# Minibinder variants against a bacterial NIPSNAP domain-containing protein

An arginine just past the end of a helix marked the binding site on the target, a bacterial NIPSNAP domain-containing protein. The helix itself presented alanines and a leucine among charged residues.

Target sequence: MIYELRVYRVTPGRMQEVLDRFEKIVFRYWEKYDIRPAGFWTTVIGECHLDLHQILVWESLADREEKWSAIMSDADFKAEMALTERNGVLVSSVTNTIMAPTRFSKMQ

Starting minibinder, 68 residues: NDFLYKSREERQAMKAVAAFREFARSIKEKPDLTQEEKDKKLKIVYEIIELLEQGKRDEAYELFKELN

Backbone model:
Amino acid sequence: MIYELRVYRVTPGRMQEVLDRFEKIVFRYWEKYDIRPAGFWTTVIGECHLDLHQILVWESLADREEKWSAIMSDADFKAEMALTERNGVLVSSVTNTIMAPTRFSKMQ
Amino acid sequence: NDFLYKSREERQAMKAVAAFREFARSIKEKPDLTQEEKDKKLKIVYEIIELLEQGKRDEAYELFKELN
Repeated sequence: MIYELRVYRVTPGRMQEVLDRFEKIVFRYWEKYDIRPAGFWTTVIGECHLDLHQILVWESLADREEKWSAIMSDADFKAEMALTERNGVLVSSVTNTIMAPTRFSKMQ
Repeated sequence: NDFLYKSREERQAMKAVAAFREFARSIKEKPDLTQEEKDKKLKIVYEIIELLEQGKRDEAYELFKELN
């Protein structure tokens, strides 16, 4: 397995809307495309308290390319996501890091 | 190039219009829908686009919820 750390910089005051967007929209499409999250974390101590941290799990880079390309091309998904930002952006930036487990990681 | 001197909200509404125009194209091309089903969905999608273009963003969202 490989892992993708995504860090969402959330617009001040809009974290609940971001969390709702995942629960009410994004998870349906992740189920459709077999995109598997390992977890989501808000920031207790870190670079920015407005950050939402997420880890995704992929079989390979090819698996990621296939699935991510498919969801990002889904017209229904794109329309629903665009409506969540109708009154301004919810997330100002997203960073990502693709990671491989070490031999001693419990998650392989 | 579509960068114009517009409010942040207007720019997001224009992105939503583009997404719904792509969605309308997708509906027209779906092989598993009858023409009657396509026409019904397209009518709602074009109403959503019109509301977004008029700046009626929350009304567009409420109407989209009825599409499903």

All structures and binding effects were predicted by computation, and none was measured experimentally. Each round mutated the template, meaning the best design so far, and was compared with it.

## Round 1: R57G

R57, in binder helix 3, had no assignable contacts because the starting design could not be placed reliably on the target. R57G ranked better and became the template. G57 only grazed target R86, so the gain may have come from removing bulk and positive charge near that arginine.

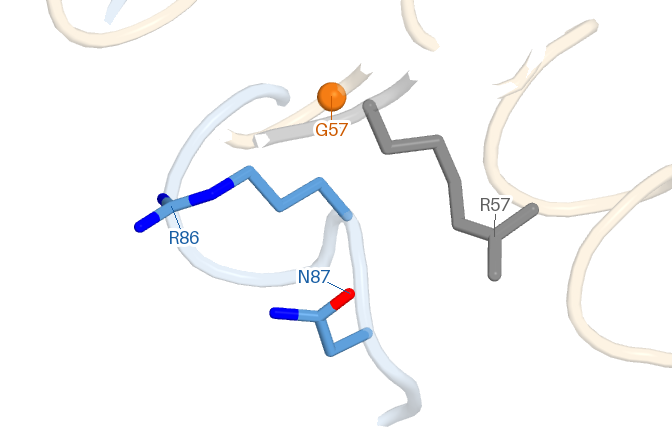
R57G near target R86 and N87, with the old side chain gray, the new one orange and target residues blue. Only one of the repeated predictions is pictured each time, with dashes for its possible hydrogen bonds; the text follows the consensus of the predictions, so the two can differ.

## Round 2: E22R and Y61Q

Binder E22, in helix 1, packed against target K78 and formed a salt bridge with it, while Y61, in helix 3, lay against target R86. With E22R and Y61Q, the design ranked far worse and was discarded. It had no dependable binding position. Charge reversal and loss of an aromatic ring were both plausible causes.

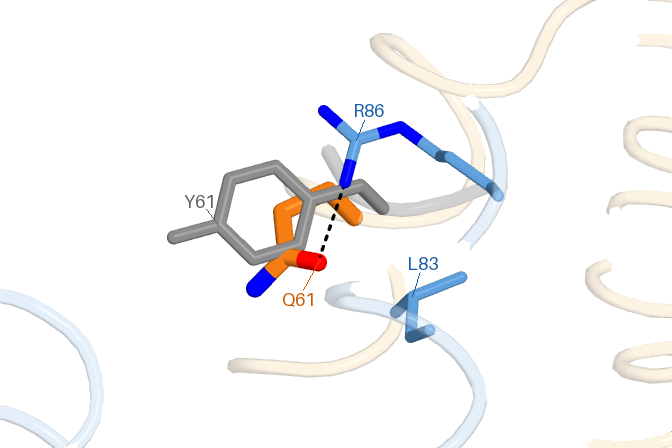
Y61Q beside target L83 and R86.

## Round 3: A16M

A16M lengthened a helix 1 side chain that only brushed target A82. The modelled interface improved greatly, and the mutation was kept. M16 packed against target A82 and R86, probably filling space that alanine could not reach. Binder Y61 also gained contact with target L83, although binder Q12 lost a hydrogen bond to target E85.

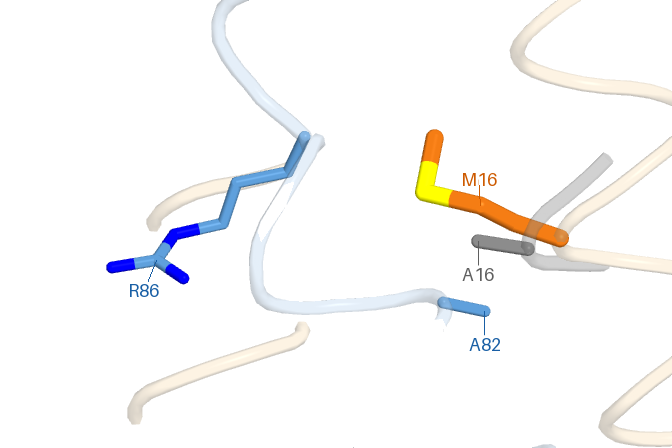
A16M with target A82 and R86.

## Round 4: F64H

F64H replaced a helix 3 phenylalanine that rested on target E80 and L83. The ranking barely moved, so the template stayed. H64 kept both contacts and added a hydrogen bond to E80, which perhaps offset its less hydrophobic ring.

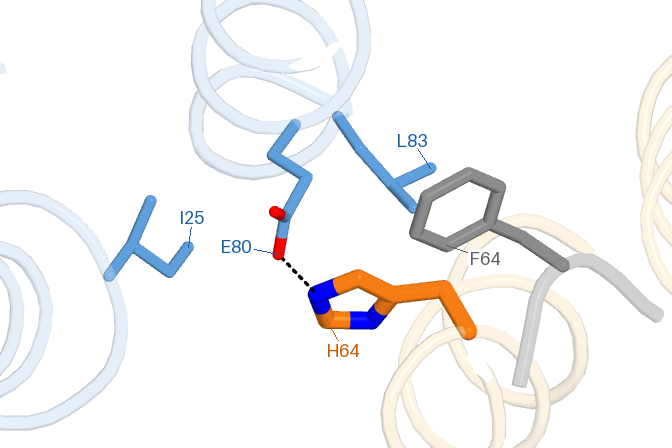
F64H among target I25, E80 and L83.

## Round 5: F64N

F64N put a small amide in place of the same ring on target E80 and L83. The variant ranked worse and was dropped. Like histidine, N64 touched both residues and hydrogen-bonded to E80, suggesting that a ring's broader surface mattered here.

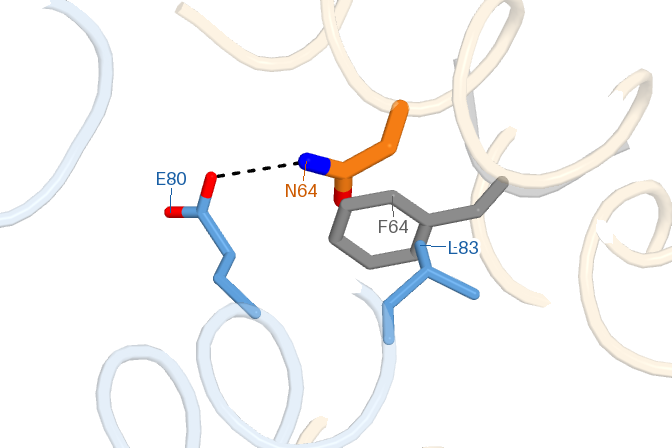
F64N next to target E80 and L83.

## Round 6: F20P, S26L and F64R

In helix 1, F20 packed against target A79 and L83, and S26 skimmed target A75 and D76; F64 met target E80 and L83. After F20P, S26L and F64R, the modelled interface deteriorated sharply, and none was retained. The binder could no longer be placed with confidence. Proline may have disrupted helix 1, but its effect was not isolated.

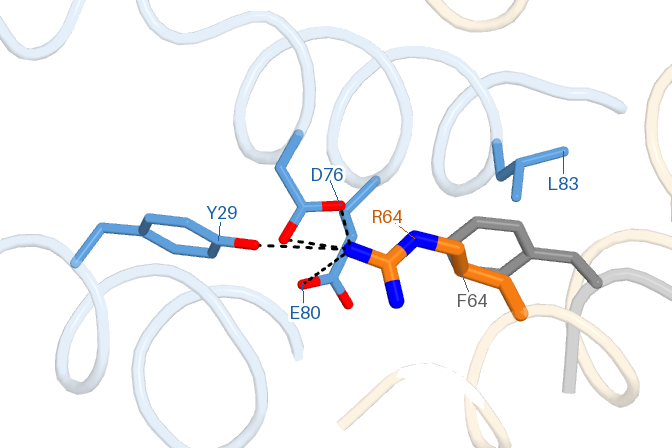
F64R with target Y29, D76, E80 and L83.

## Round 7: R8D and F23L

R8D and F23L both fell in helix 1, where R8 had no lasting target contact and F23 lay on target D76 and A79. The pair ranked better and entered the template. L23 packed against target A75 and D76, while D8 made no consistent contact. Leucine may have fitted this surface more easily, though the charge change could also have contributed.

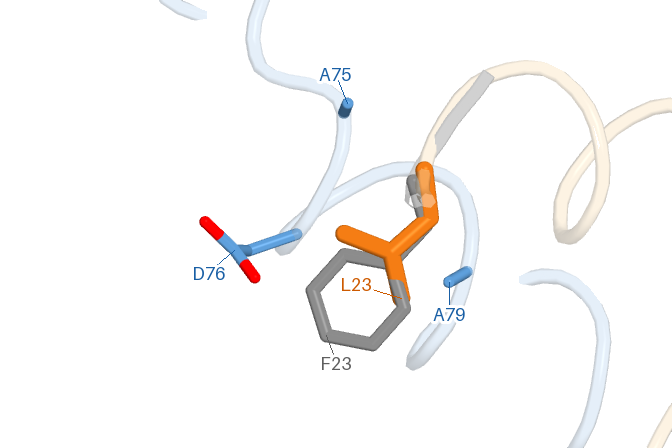
F23L alongside target A75, D76 and A79.

## Round 8: M16A, A19P and F64Y

Binder M16 covered target A82, L83 and R86, A19 lightly touched target K78, A79 and A82, and F64 contacted target E80 and L83. Combining M16A, A19P and F64Y left the ranking about level, and the template stood. A16 and P19 each packed against A82, and Y64 kept the contacts of phenylalanine. The contacts did not explain why losing methionine cost so little; the other mutations may have compensated.

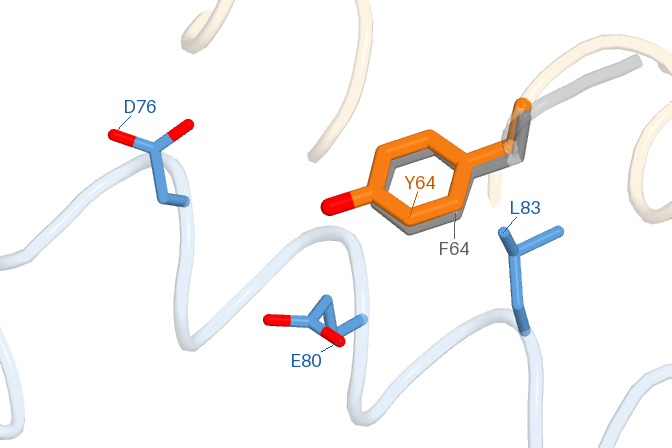
F64Y near target D76, E80 and L83.

## Round 9: F20L

F20L shortened the binder side chain lying across target A79 and L83. The modelled interface was essentially no better or worse, and the mutation was not adopted. L20 only grazed A79, but binder L52, in helix 2, now reached L83 and binder F64 reached A79, possibly making up the loss.

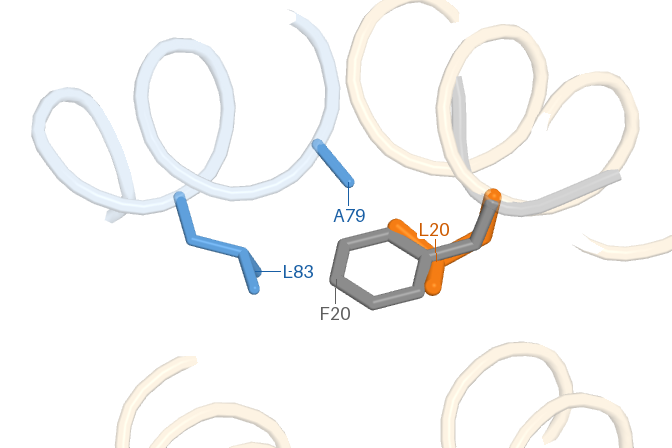
F20L with target A79 and L83.

## Round 10: F64H

F64H was applied to the current template, in which F64 still sat on target E80 and L83. It ranked about the same and was set aside. Histidine again preserved both contacts and hydrogen-bonded to E80, consistent with either ring suiting this position.

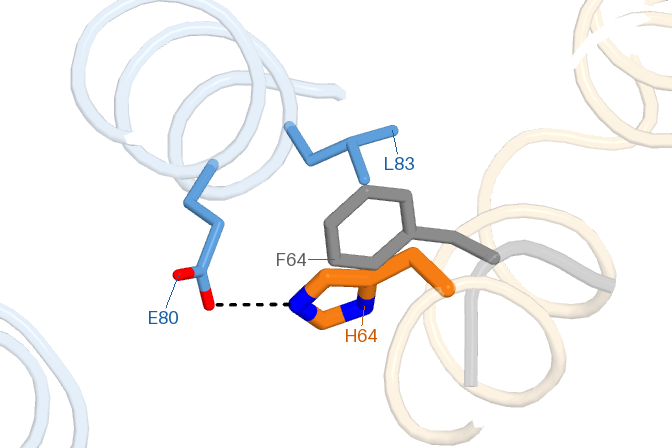
F64H beside target E80 and L83.

## Round 11: Q12R

Q12R altered a helix 1 glutamine in marginal contact with target E85 and V89. No clear change in rank followed, and glutamine stayed. R12 hydrogen-bonded to the backbone of target E85 and packed against target G88, contacts that may have been too exposed to add much.

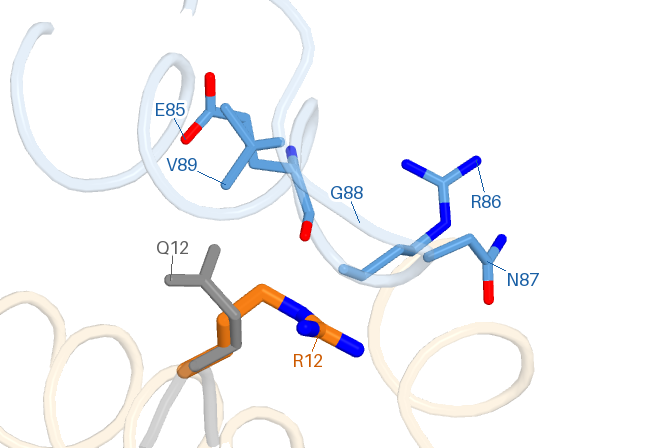
Q12R with target E85, R86, N87, G88 and V89.

## Round 12: E22V

E22V removed the binder glutamate that both packed against target K78 and paired with its charge. The modelled interface deteriorated, so E22 was retained. V22 made only a glancing contact with target A75, leaving the lost K78 interaction as the likely cause.

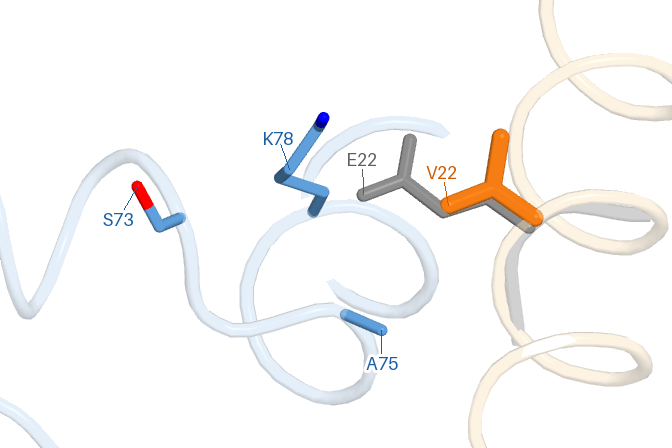
E22V near target S73, A75 and K78.

## Round 13: F20L, Y61W and F64H

F20L, Y61W and F64H changed three binder aromatics: F20 on target A79 and L83, Y61 on target R86, and F64 on target E80 and L83. This design ranked better, and all three mutations were carried forward. L20 and H64 kept their predecessors' partners, while W61 spanned target I25, L83, T84 and R86. Because F20L and F64H had each been neutral alone, the larger tryptophan ring was the likeliest source of the gain, although a joint effect remained possible.

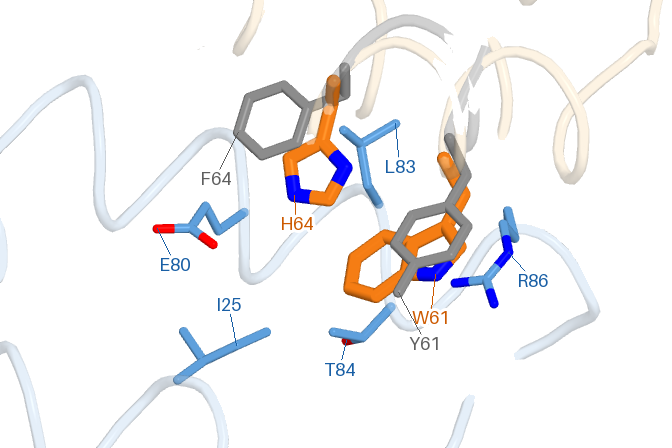
Y61W and F64H among target I25, E80, L83, T84 and R86.

## Round 14: L20M, E22D and L23Y

Along helix 1, L20 contacted target A79 and L83, E22 paired with target K78, and L23 covered target A75, D76 and A79. Introducing L20M, E22D and L23Y gave a design that ranked far worse and was rejected. M20 and Y23 kept the same partners, but D22 lost the salt bridge and only brushed A75. Aspartate may have been too short, though crowding by tyrosine could not be excluded.

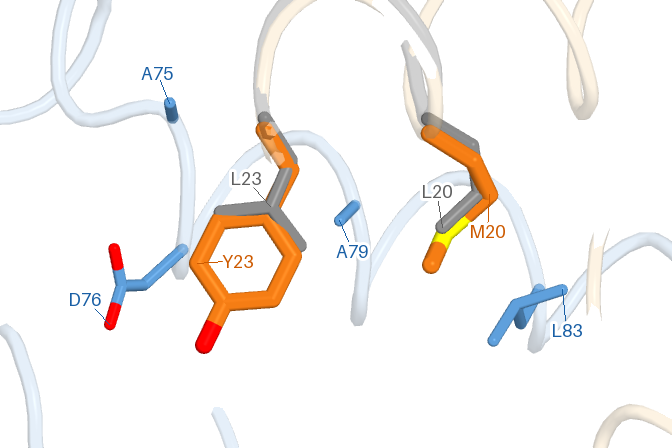
L23Y and L20M with target A75, D76, A79 and L83.

## Round 15: A19V and E22W

A19V and E22W enlarged binder A19, which skimmed target K78, A79 and A82, and E22, the salt-bridge partner of K78. The modelled interface deteriorated, and neither was kept. V19 packed against all three neighbours, and W22 against target S73, A75 and K78. The added packing apparently did not replace the charge pair, or valine suited the helix poorly.

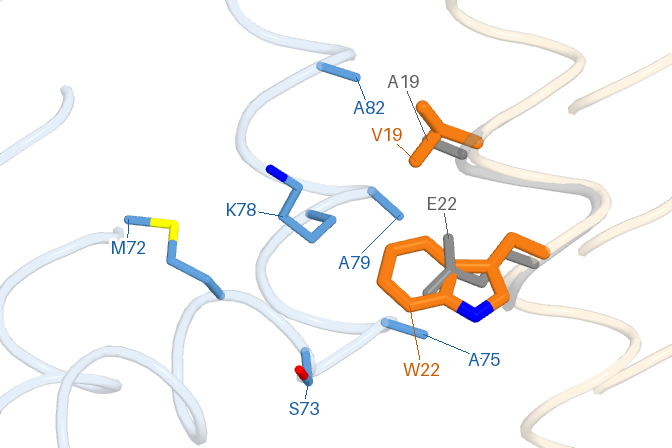
E22W and A19V beside target M72, S73, A75, K78, A79 and A82.

## Round 16: K30Q

K30Q neutralized a binder loop lysine that formed a salt bridge with target D76. The variant ranked on a par with the template and did not replace it. Q30 had no persistent target contact, and binder Q12 lost its hydrogen bond to the target E85 backbone. Both interactions therefore appeared to contribute little.

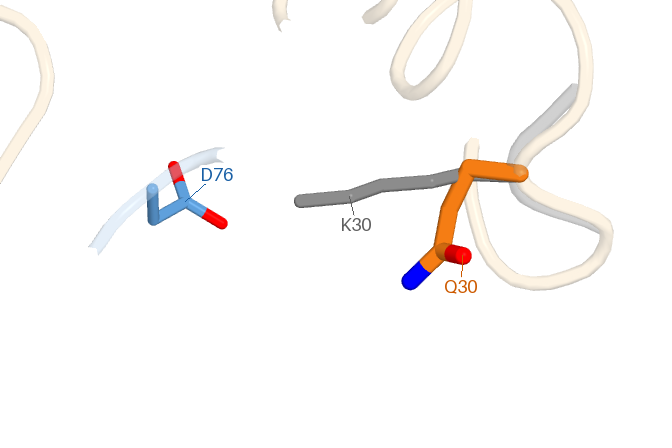
K30Q near target D76.

## Final design and interface preferences

The round 13 design was the best overall, carrying R8D, A16M, F20L, F23L, R57G, Y61W and F64H. It ranked far better than the start and had a confidently predicted interface.

Final sequence: NDFLYKSDEERQAMKMVAALRELARSIKEKPDLTQEEKDKKLKIVYEIIELLEQGKGDEAWELHKELN

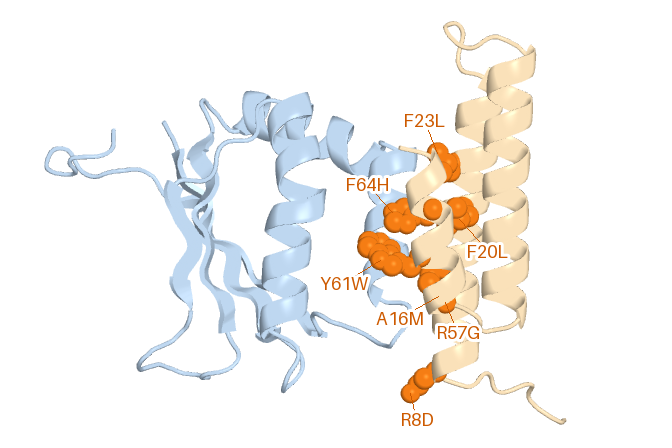
The final complex, with the target pale blue, the binder pale orange and side chains that differ from the start as orange spheres.

The predictions favored hydrophobic cover of the target helix, centred on L83. Binder M16, L20, L52, W61 and H64 converged there, while L23 extended the cover toward target A75. The preferred binder side chains were methionine at 16, leucine or phenylalanine at 20, a ring at 64, and probably leucine at 23 and tryptophan at 61.

Among the binder's charged residues, the predictions favored glutamate at 22 opposite target K78, whereas K30 was dispensable. D58 paired with target R86 and hydrogen-bonded to target N87, but was never varied. The results argued against arginine at 57, asparagine at 64 and loss of the E22 salt bridge, and more tentatively against proline at 20.